# Substitutions in a minibinder against an ECF-type sigma factor

The target was an RNA polymerase ECF-type sigma factor from Cytophagales, possibly a single domain of it.

Target sequence: MKSKEKEFLDLIAKHQKIIHKVCHLYTDNQDDHEDLFQEILLQLWQGYPRFKGDAKVTTWMYRVSLYTAISSIKKKHKRKEEAIYIQEQEQIEKTDPYEFENLRAAIDTLSETDKALVMLYLEEKSYKETADIMGMTESNVGVKLNRIKKKLKEILIAQ

Starting minibinder: DEEEEEMEYLIKELVELVIKYSSVRKEYEEDGEGFMTEEEYKEIMRMYRRKYRRVVRKLGSLISGNDFSDFLYRLGEWIIE

A model of the two together, with the target as the first chain:
Amino acid sequence: MKSKEKEFLDLIAKHQKIIHKVCHLYTDNQDDHEDLFQEILLQLWQGYPRFKGDAKVTTWMYRVSLYTAISSIKKKHKRKEEAIYIQEQEQIEKTDPYEFENLRAAIDTLSETDKALVMLYLEEKSYKETADIMGMTESNVGVKLNRIKKKLKEILIAQ
Amino acid sequence: DEEEEEMEYLIKELVELVIKYSSVRKEYEEDGEGFMTEEEYKEIMRMYRRKYRRVVRKLGSLISGNDFSDFLYRLGEWIIE
């Protein structure tokens, strides 16, 4: 195994949970999760030679993973409109513990960008890191997070 | 220990599959029919996807704790205050 391949392997072994978390956020079934996981891993591998260590490696991994996931949703949304599915209505992939069903439903009301903002915030990325990843200002990150929190409160309390 | 060793093995398999997949795709995009036919390319890429899915499924069954459940728990705490 080449030196770069070994470095990449060690990186994935240490941080692969980042990829799983992003996949869970943006998919609702095991097949889509596995497909997204593969695509993220591929994008990380292809981008790894150009990663210069100018940011934390986990910040870079979140950037690649979230961008890949959001791009994948756009492509899948397009195909889903054309190929009205038959099978995936079982919702088995959404059966987290009972009290998490309401939280999952609430977060699913958010735009793909807003989902990413919440994830980065709860994964303790700074407003500066989050702004850089999402291509927005730090002020906008703060304003949007406040708006999202109020929206989620209304959804969860109104029930 | 044994679960950690199995996870390391499965992650190694995933990385090797991704590297091979990336290499085959790059060669086909550069040389096309000089490398293999479109039908051969599609078949080998489907084979890689099936192998990849099998390994990811095994890895998923070994991951203790649901990291997304932890994320949802922290989301709930954030919403409450």
């Amino acid at each position: 195994m080449k030196s770069k391949e070994k470095e990449f392997l060690d990186l994935i072994a240490k941080h692969q949970k980042i990829i799983h978390k992003v996949c869970h956020l943006y998919t609702d079934n095991q097949d889509d999760h596995e497909d997204l996981f593969q695509e993220i891993l591929l994008q990380l591998w292809q981008g790894y030679p150009r990663f210069k260590g100018d940011a934390k490696v986990t910040t870079w991994m979140y950037r690649v993973s979230l961008y890949t996931a959001i791009s994948s949703i756009k492509k899948k949304h397009k195909r889903k409109e054309e190929a009205i599915y038959i099978q995936e209505q079982e919702q088995i992939e959404k059966t987290d513990p009972y009290e998490f069903e309401n939280l999952r439903a609430a977060i699913d009301t958010l735009s793909e960008t807003d989902k990413a903002l919440v994830m980065l915030y709860l994964e303790e990325k700074s407003y500066k890191e989050t702004a850089d990843i999402m291509g927005m200002t730090e002020s906008n990150v703060g304003v949007k997070l406040n708006r999202i929190k109020k929206k989620l409160k209304e959804i969860l309390i109104a029930q | 220990d044994e679960e950690e060793e199995e996870m390391e093995y499965l992650i190694k398999e995933l990385v090797e599959l991704v590297i091979k997949y990336s290499s085959v795709r790059k060669e086909y995009e550069e040389d096309g029919e000089g490398f293999m036919t479109e039908e051969e390319y599609k078949e080998i890429m489907r084979m890689y996807r099936r192998k990849y899915r099998r390994v990811v499924r095994k890895l998923g069954s070994l991951i203790s704790g649901n990291d997304f459940s932890d994320f949802l728990y922290r989301l709930g705490e954030w919403i409450i205050e």

All structures and binding outcomes here were computed by a structure prediction model, and none was measured in an experiment.

## Helix 1 and the start of helix 3

The first candidate introduced V15T+I19V into the starting design, which served as the reference. In helix 1 of the binder, V15 lay against the target's F8, L9 and I12, and I19 against its E5 and W45. Predicted affinity fell, and the pair was dropped. V19 kept its partners, but T15 lost target I12. A hydroxyl group may suit this nonpolar patch poorly, although the two effects could not be separated.

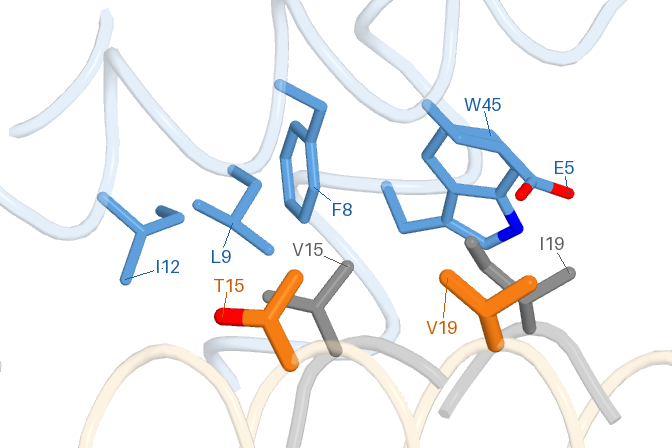
V15T+I19V near target F8, L9, I12 and W45, with old side chains in gray, new ones in orange and target residues in blue. Here and below, any dashes link polar atoms that lie close in one sampled model; the description keeps to bonds found in a majority of the models.

D67E lengthened a helix 3 residue that touched target K17 and K21 and formed a salt bridge with K17. This candidate came out ahead in the prediction and became the reference. E67 made the same contacts, so they did not explain the gain. Its extra methylene may have let the carboxylate reach the lysine more comfortably.

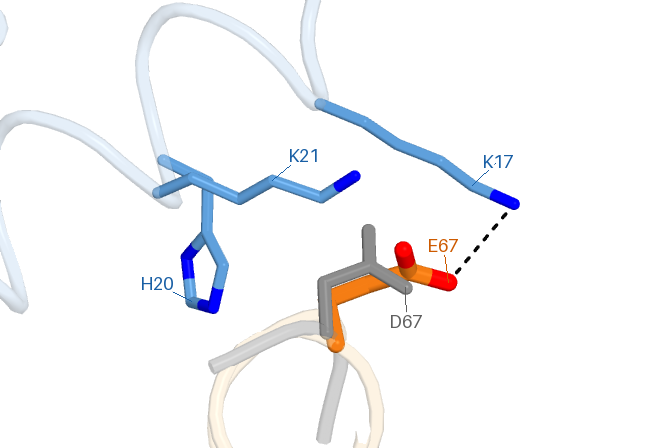
D67E beside target K17, H20 and K21.

## Side chains across the three helices

I19N+V56K replaced the binder isoleucine next to target E5 and W45, along with a helix 2 valine resting on target E34 and F37. The calculation strongly disfavored the pair, which was discarded. The binder could no longer be placed reliably on the target. Both substitutions put polar groups beside aromatic rings, and either could have been responsible.

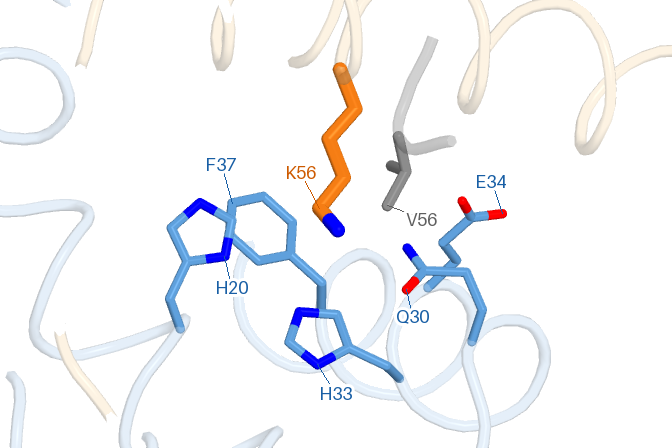
V56K near target H33, E34 and F37.

R57Q+L75Y altered a helix 2 arginine that formed salt bridges with target D31 and E34, and a helix 3 leucine nestled among target L103, I107 and L122. Predicted affinity fell sharply, leaving no trustworthy model of the complex, and the reference stood. Glutamine lacked the charge for those bridges, while tyrosine may have crowded an aliphatic pocket.

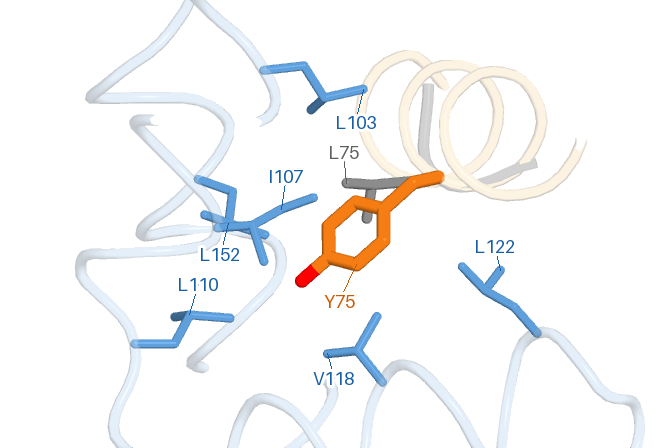
L75Y among target L103, I107 and L122.

In I19F+F71Q, the binder again changed beside target E5 and W45, and also in helix 3, where F71 met target I107, M119 and L122. The candidate came out far behind in the prediction and was set aside. Its binding mode was uncertain. Excess bulk at position 19, an amide on the hydrophobic surface at position 71, or both could account for this.

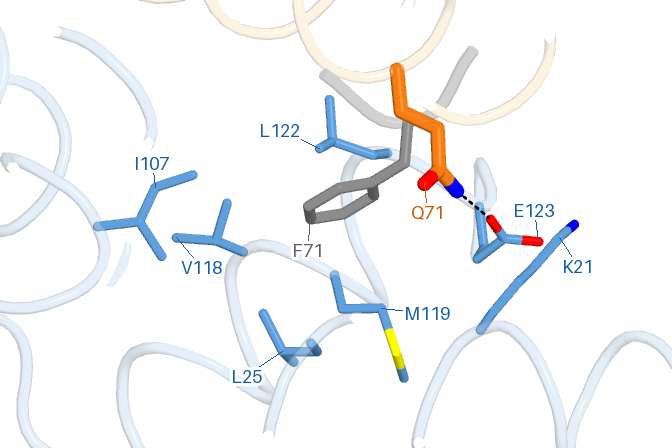
F71Q with target I107, M119 and L122.

R57Y+F68L+S69G combined replacement of the salt-bridging arginine with two substitutions in helix 3. There F68 touched target H24, L25 and R104, and S69 touched target F100. The calculation disfavored the combination, so it was not kept. Y57 contacted target Q30 in place of the acidic pair, and L68 and G69 only grazed target R104 and F100, respectively. New contacts from binder Y52 and F71 apparently did not compensate.

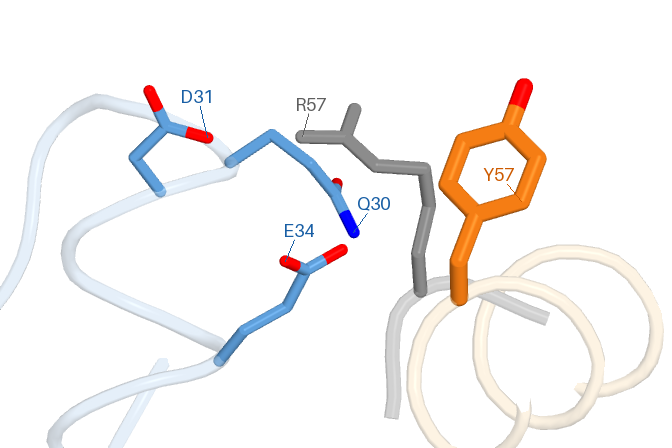
R57Y near target Q30, D31 and E34.

W78K replaced a helix 3 tryptophan surrounded by target V118, Y121, L122, L145, I148 and K149, with a backbone hydrogen bond to K149. Predicted affinity fell, and the tryptophan stayed. Of those partners, K78 retained only Y121 and L122, and the nearby salt bridge from binder E81 to target K149 disappeared. A slender, charged chain probably could not fill the space occupied by the indole ring.

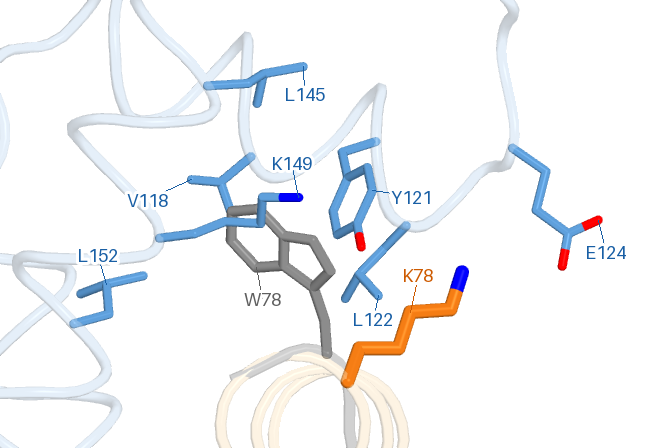
W78K amid target V118, Y121, L122, L145 and K149.

L14F enlarged a helix 1 residue in contact with target F37. On its own, this substitution put the candidate far behind in the prediction, and it was rejected. No dependable complex emerged. Since both side chains are hydrophobic, shape was the likelier cause: the rigid ring may have clashed with the target or disturbed the binder's own fold.

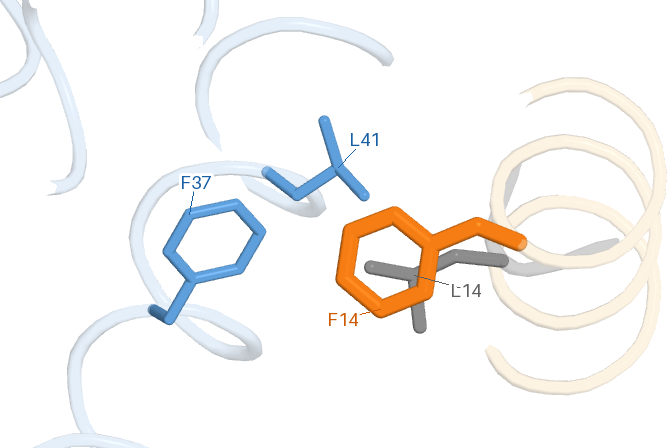
L14F next to target F37 and L41.

## Helix 2 and the edges of the interface

R57E+I63V reversed the charge facing target D31 and E34 and shortened a helix 2 residue that touched target H20. The reference was retained, as the calculation disfavored this pair. V63 still met H20 and also reached target K17, whereas E57 placed a negative charge near target E34. Exchanging attraction for repulsion was the more plausible cause.

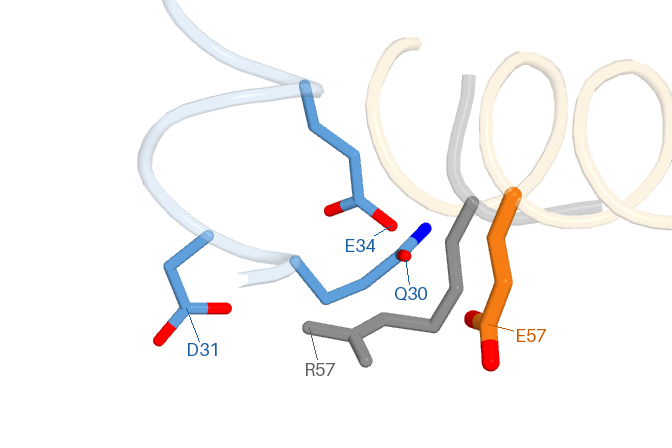
R57E facing target D31 and E34.

I80L exchanged one isomer for another at the end of helix 3, where the isoleucine touched target Y98. Predicted affinity was essentially unchanged, and the reference kept I80. L80 merely brushed target I157, and binder W78 lost target I148. The contact with Y98 therefore seemed to contribute little.

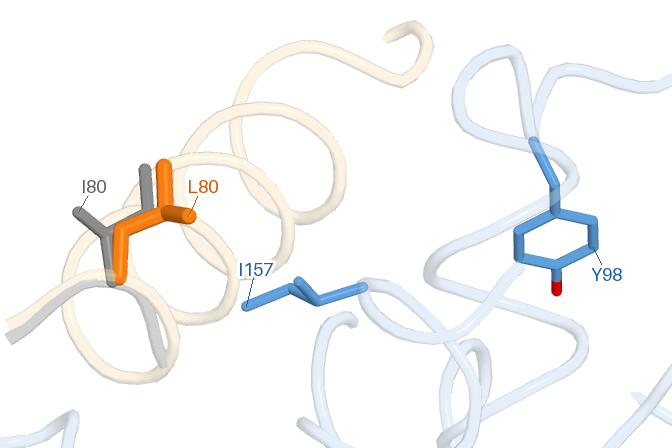
I80L with target Y98 and I157.

R57Y was then made alone, again replacing the partner of target D31 and E34. It came out behind in the prediction and was dropped. The tyrosine made only glancing contact with target Q30 and E34, which suggested that the lost salt bridges mattered. It also meant that the earlier result for R57Y+F68L+S69G need not have arisen from positions 68 and 69.

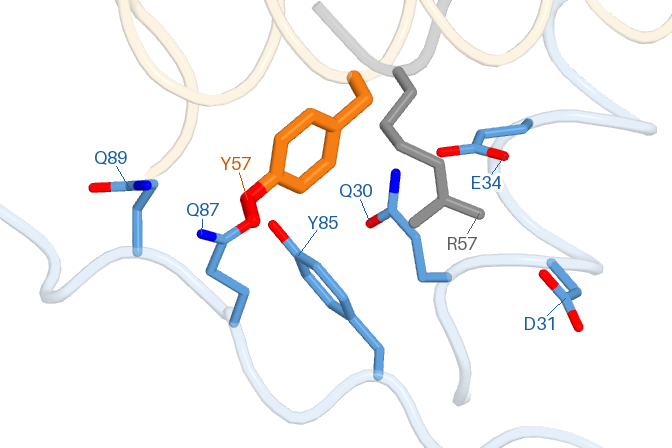
R57Y beside target Q30, D31 and E34.

I19L+Y52W changed the binder residue beside target E5 and W45 and enlarged a helix 2 tyrosine lying against target Q38. Predicted affinity fell, so neither was carried forward. L19 kept the same partners, while W52 spread over target F37, Q38 and L41 and formed a hydrogen bond to the backbone of target E34. These more extensive contacts left the decline unexplained.

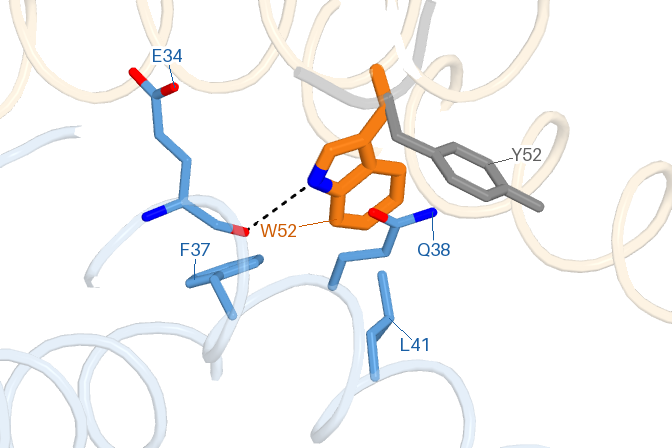
Y52W near target E34, F37, Q38 and L41.

E16D shortened a helix 1 glutamate that touched target M1. The calculation disfavored it, and E16 remained. D16 had no stable contact with the target. Shorter reach may have mattered, as may aspartate's lower tendency to form a helix.

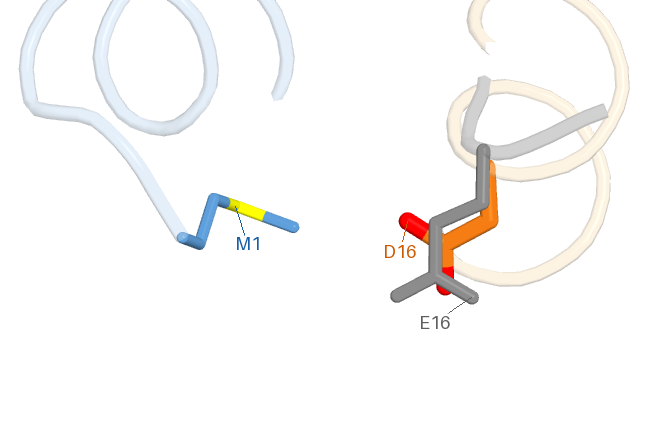
E16D and target M1.

S22G+E67R+E81D spanned the binder. S22 in helix 1 lightly touched target L42, W45 and Q46, while E67 and the terminal E81 formed salt bridges with target K17 and K149, respectively. This candidate came out behind in the prediction and was discarded. Both bridges vanished, G22 only skimmed L42, and binder V18 lost W45, although binder R25 gained a bridge to target E39. An arginine among the target's lysines may have been costly, but its effect was not isolated.

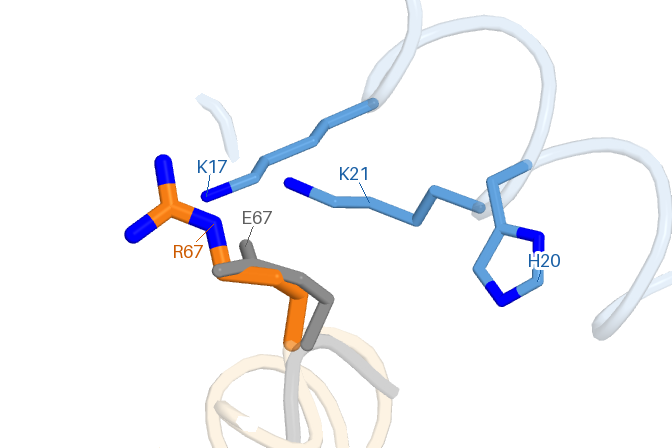
E67R near target K17, H20 and K21.

## The surface around target F37

I19V+V56F+G60Y shortened the binder residue at target E5 and W45 and added two rings to helix 2. V56 had touched target E34 and F37, whereas G60 had no steady partner. Predicted affinity rose sharply, and this candidate became the reference. V19 kept its contacts, F56 extended to target H33, and Y60 lay against target Q30 and H33. New salt bridges also joined binder E4 to target K17 and binder K12 to target D10. The rings probably covered previously unused surface, though no single substitution could be credited.

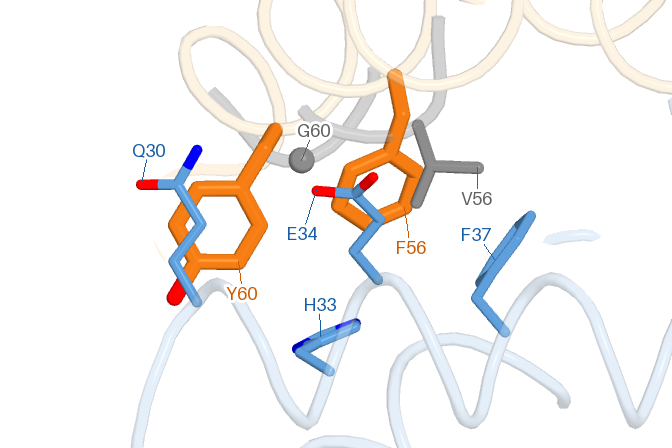
V56F+G60Y against target Q30, H33, E34 and F37.

E8D+I11V shortened two residues of helix 1. E8 only brushed target A13 and Q16, while I11 touched target I12, A13, Q16 and F37. The calculation favored the pair, which joined the reference. D8 formed a hydrogen bond with Q16, and V11 kept I12 and Q16. Elsewhere, binder I63 gained a backbone hydrogen bond to target H24, and the binder's E4 bridge was lost. The smaller side chains may together have allowed a better fit.

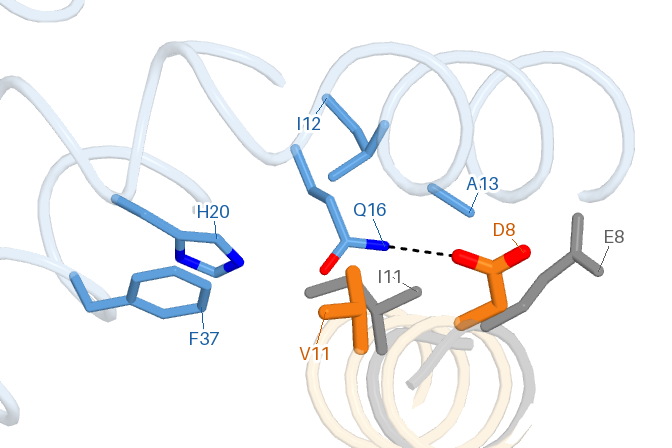
E8D+I11V near target I12, A13, Q16 and F37.

Y21F+E67M+G76P replaced the binder's salt-bridge partner for target K17 and two residues with faint contacts: Y21 in helix 1 with target L42, and G76 in helix 3 with target L103. The candidate came out about level in the prediction and was not adopted. M67 lost steady contact with the target, while F21 met target Q38, P76 met target Y98 and L103, and binder F68 shifted toward target K17 and H20. Gains may have offset losses, and the bridge at position 67 appeared dispensable in this setting.

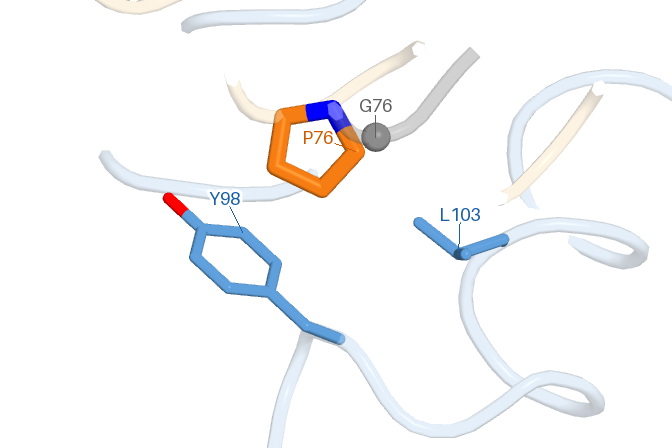
G76P beside target Y98 and L103.

F56H changed the helix 2 ring lying against target H33, E34 and F37. Predicted affinity held about steady, and F56 was retained. H56 preserved those contacts and added a hydrogen bond to H33, while binder I63 lost its bond to target H24. A flat ring thus seemed to suit this site even when it was polar.

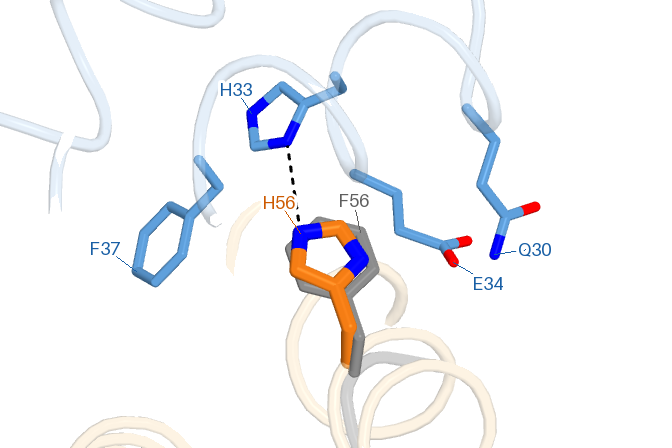
F56H with target H33, E34 and F37.

## The complete interface

The best design carried E8D+I11V+I19V+V56F+G60Y+D67E. It came out far ahead of the starting design in the prediction, with a confidently modelled interface.

Final minibinder: DEEEEEMDYLVKELVELVVKYSSVRKEYEEDGEGFMTEEEYKEIMRMYRRKYRRVFRKLYSLISGNEFSDFLYRLGEWIIE

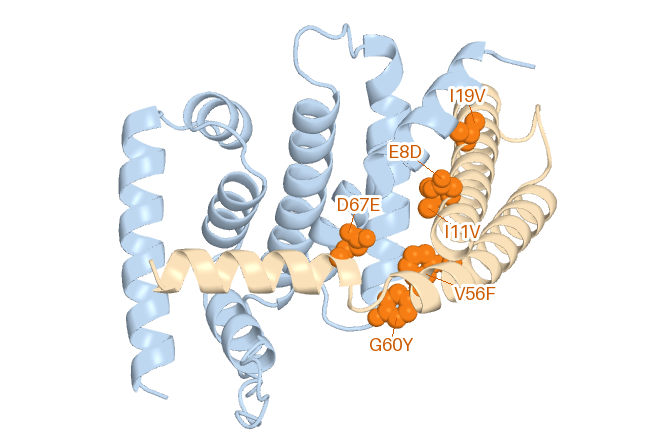
The final complex, with the target in pale blue, the binder in pale orange and side chains that differ from the start as orange spheres.

Along helix 1, the predictions favored aliphatic binder residues at positions 11, 14, 15, 18 and 19, facing target F8, L9, I12, F37, L41, L42 and W45. Phenylalanine at 14 was strongly disfavored, as were combinations containing asparagine or phenylalanine at 19. Aspartate at 8, bonded to target Q16, was favored together with valine at 11, while position 16 preferred glutamate to aspartate.

Along helix 2, they favored a design with rings at 56 and 60 over the target surface from Q30 to F37, with phenylalanine or histidine serving equally at 56. Every candidate that gave up R57, originally paired with target D31 and E34, was disfavored.

Along helix 3, they favored keeping W78 in the target pocket around V118, Y121, L122 and L145. F71 and L75 covered the neighboring hydrophobic surface at target I107 and L122, although their replacements were tested only in combinations. Glutamate was preferred to aspartate at 67, beside target K17. Overall, the predictions argued against crowding the aliphatic contacts, putting lysine in the tryptophan pocket, and placing like charges face to face at positions 57 and 67.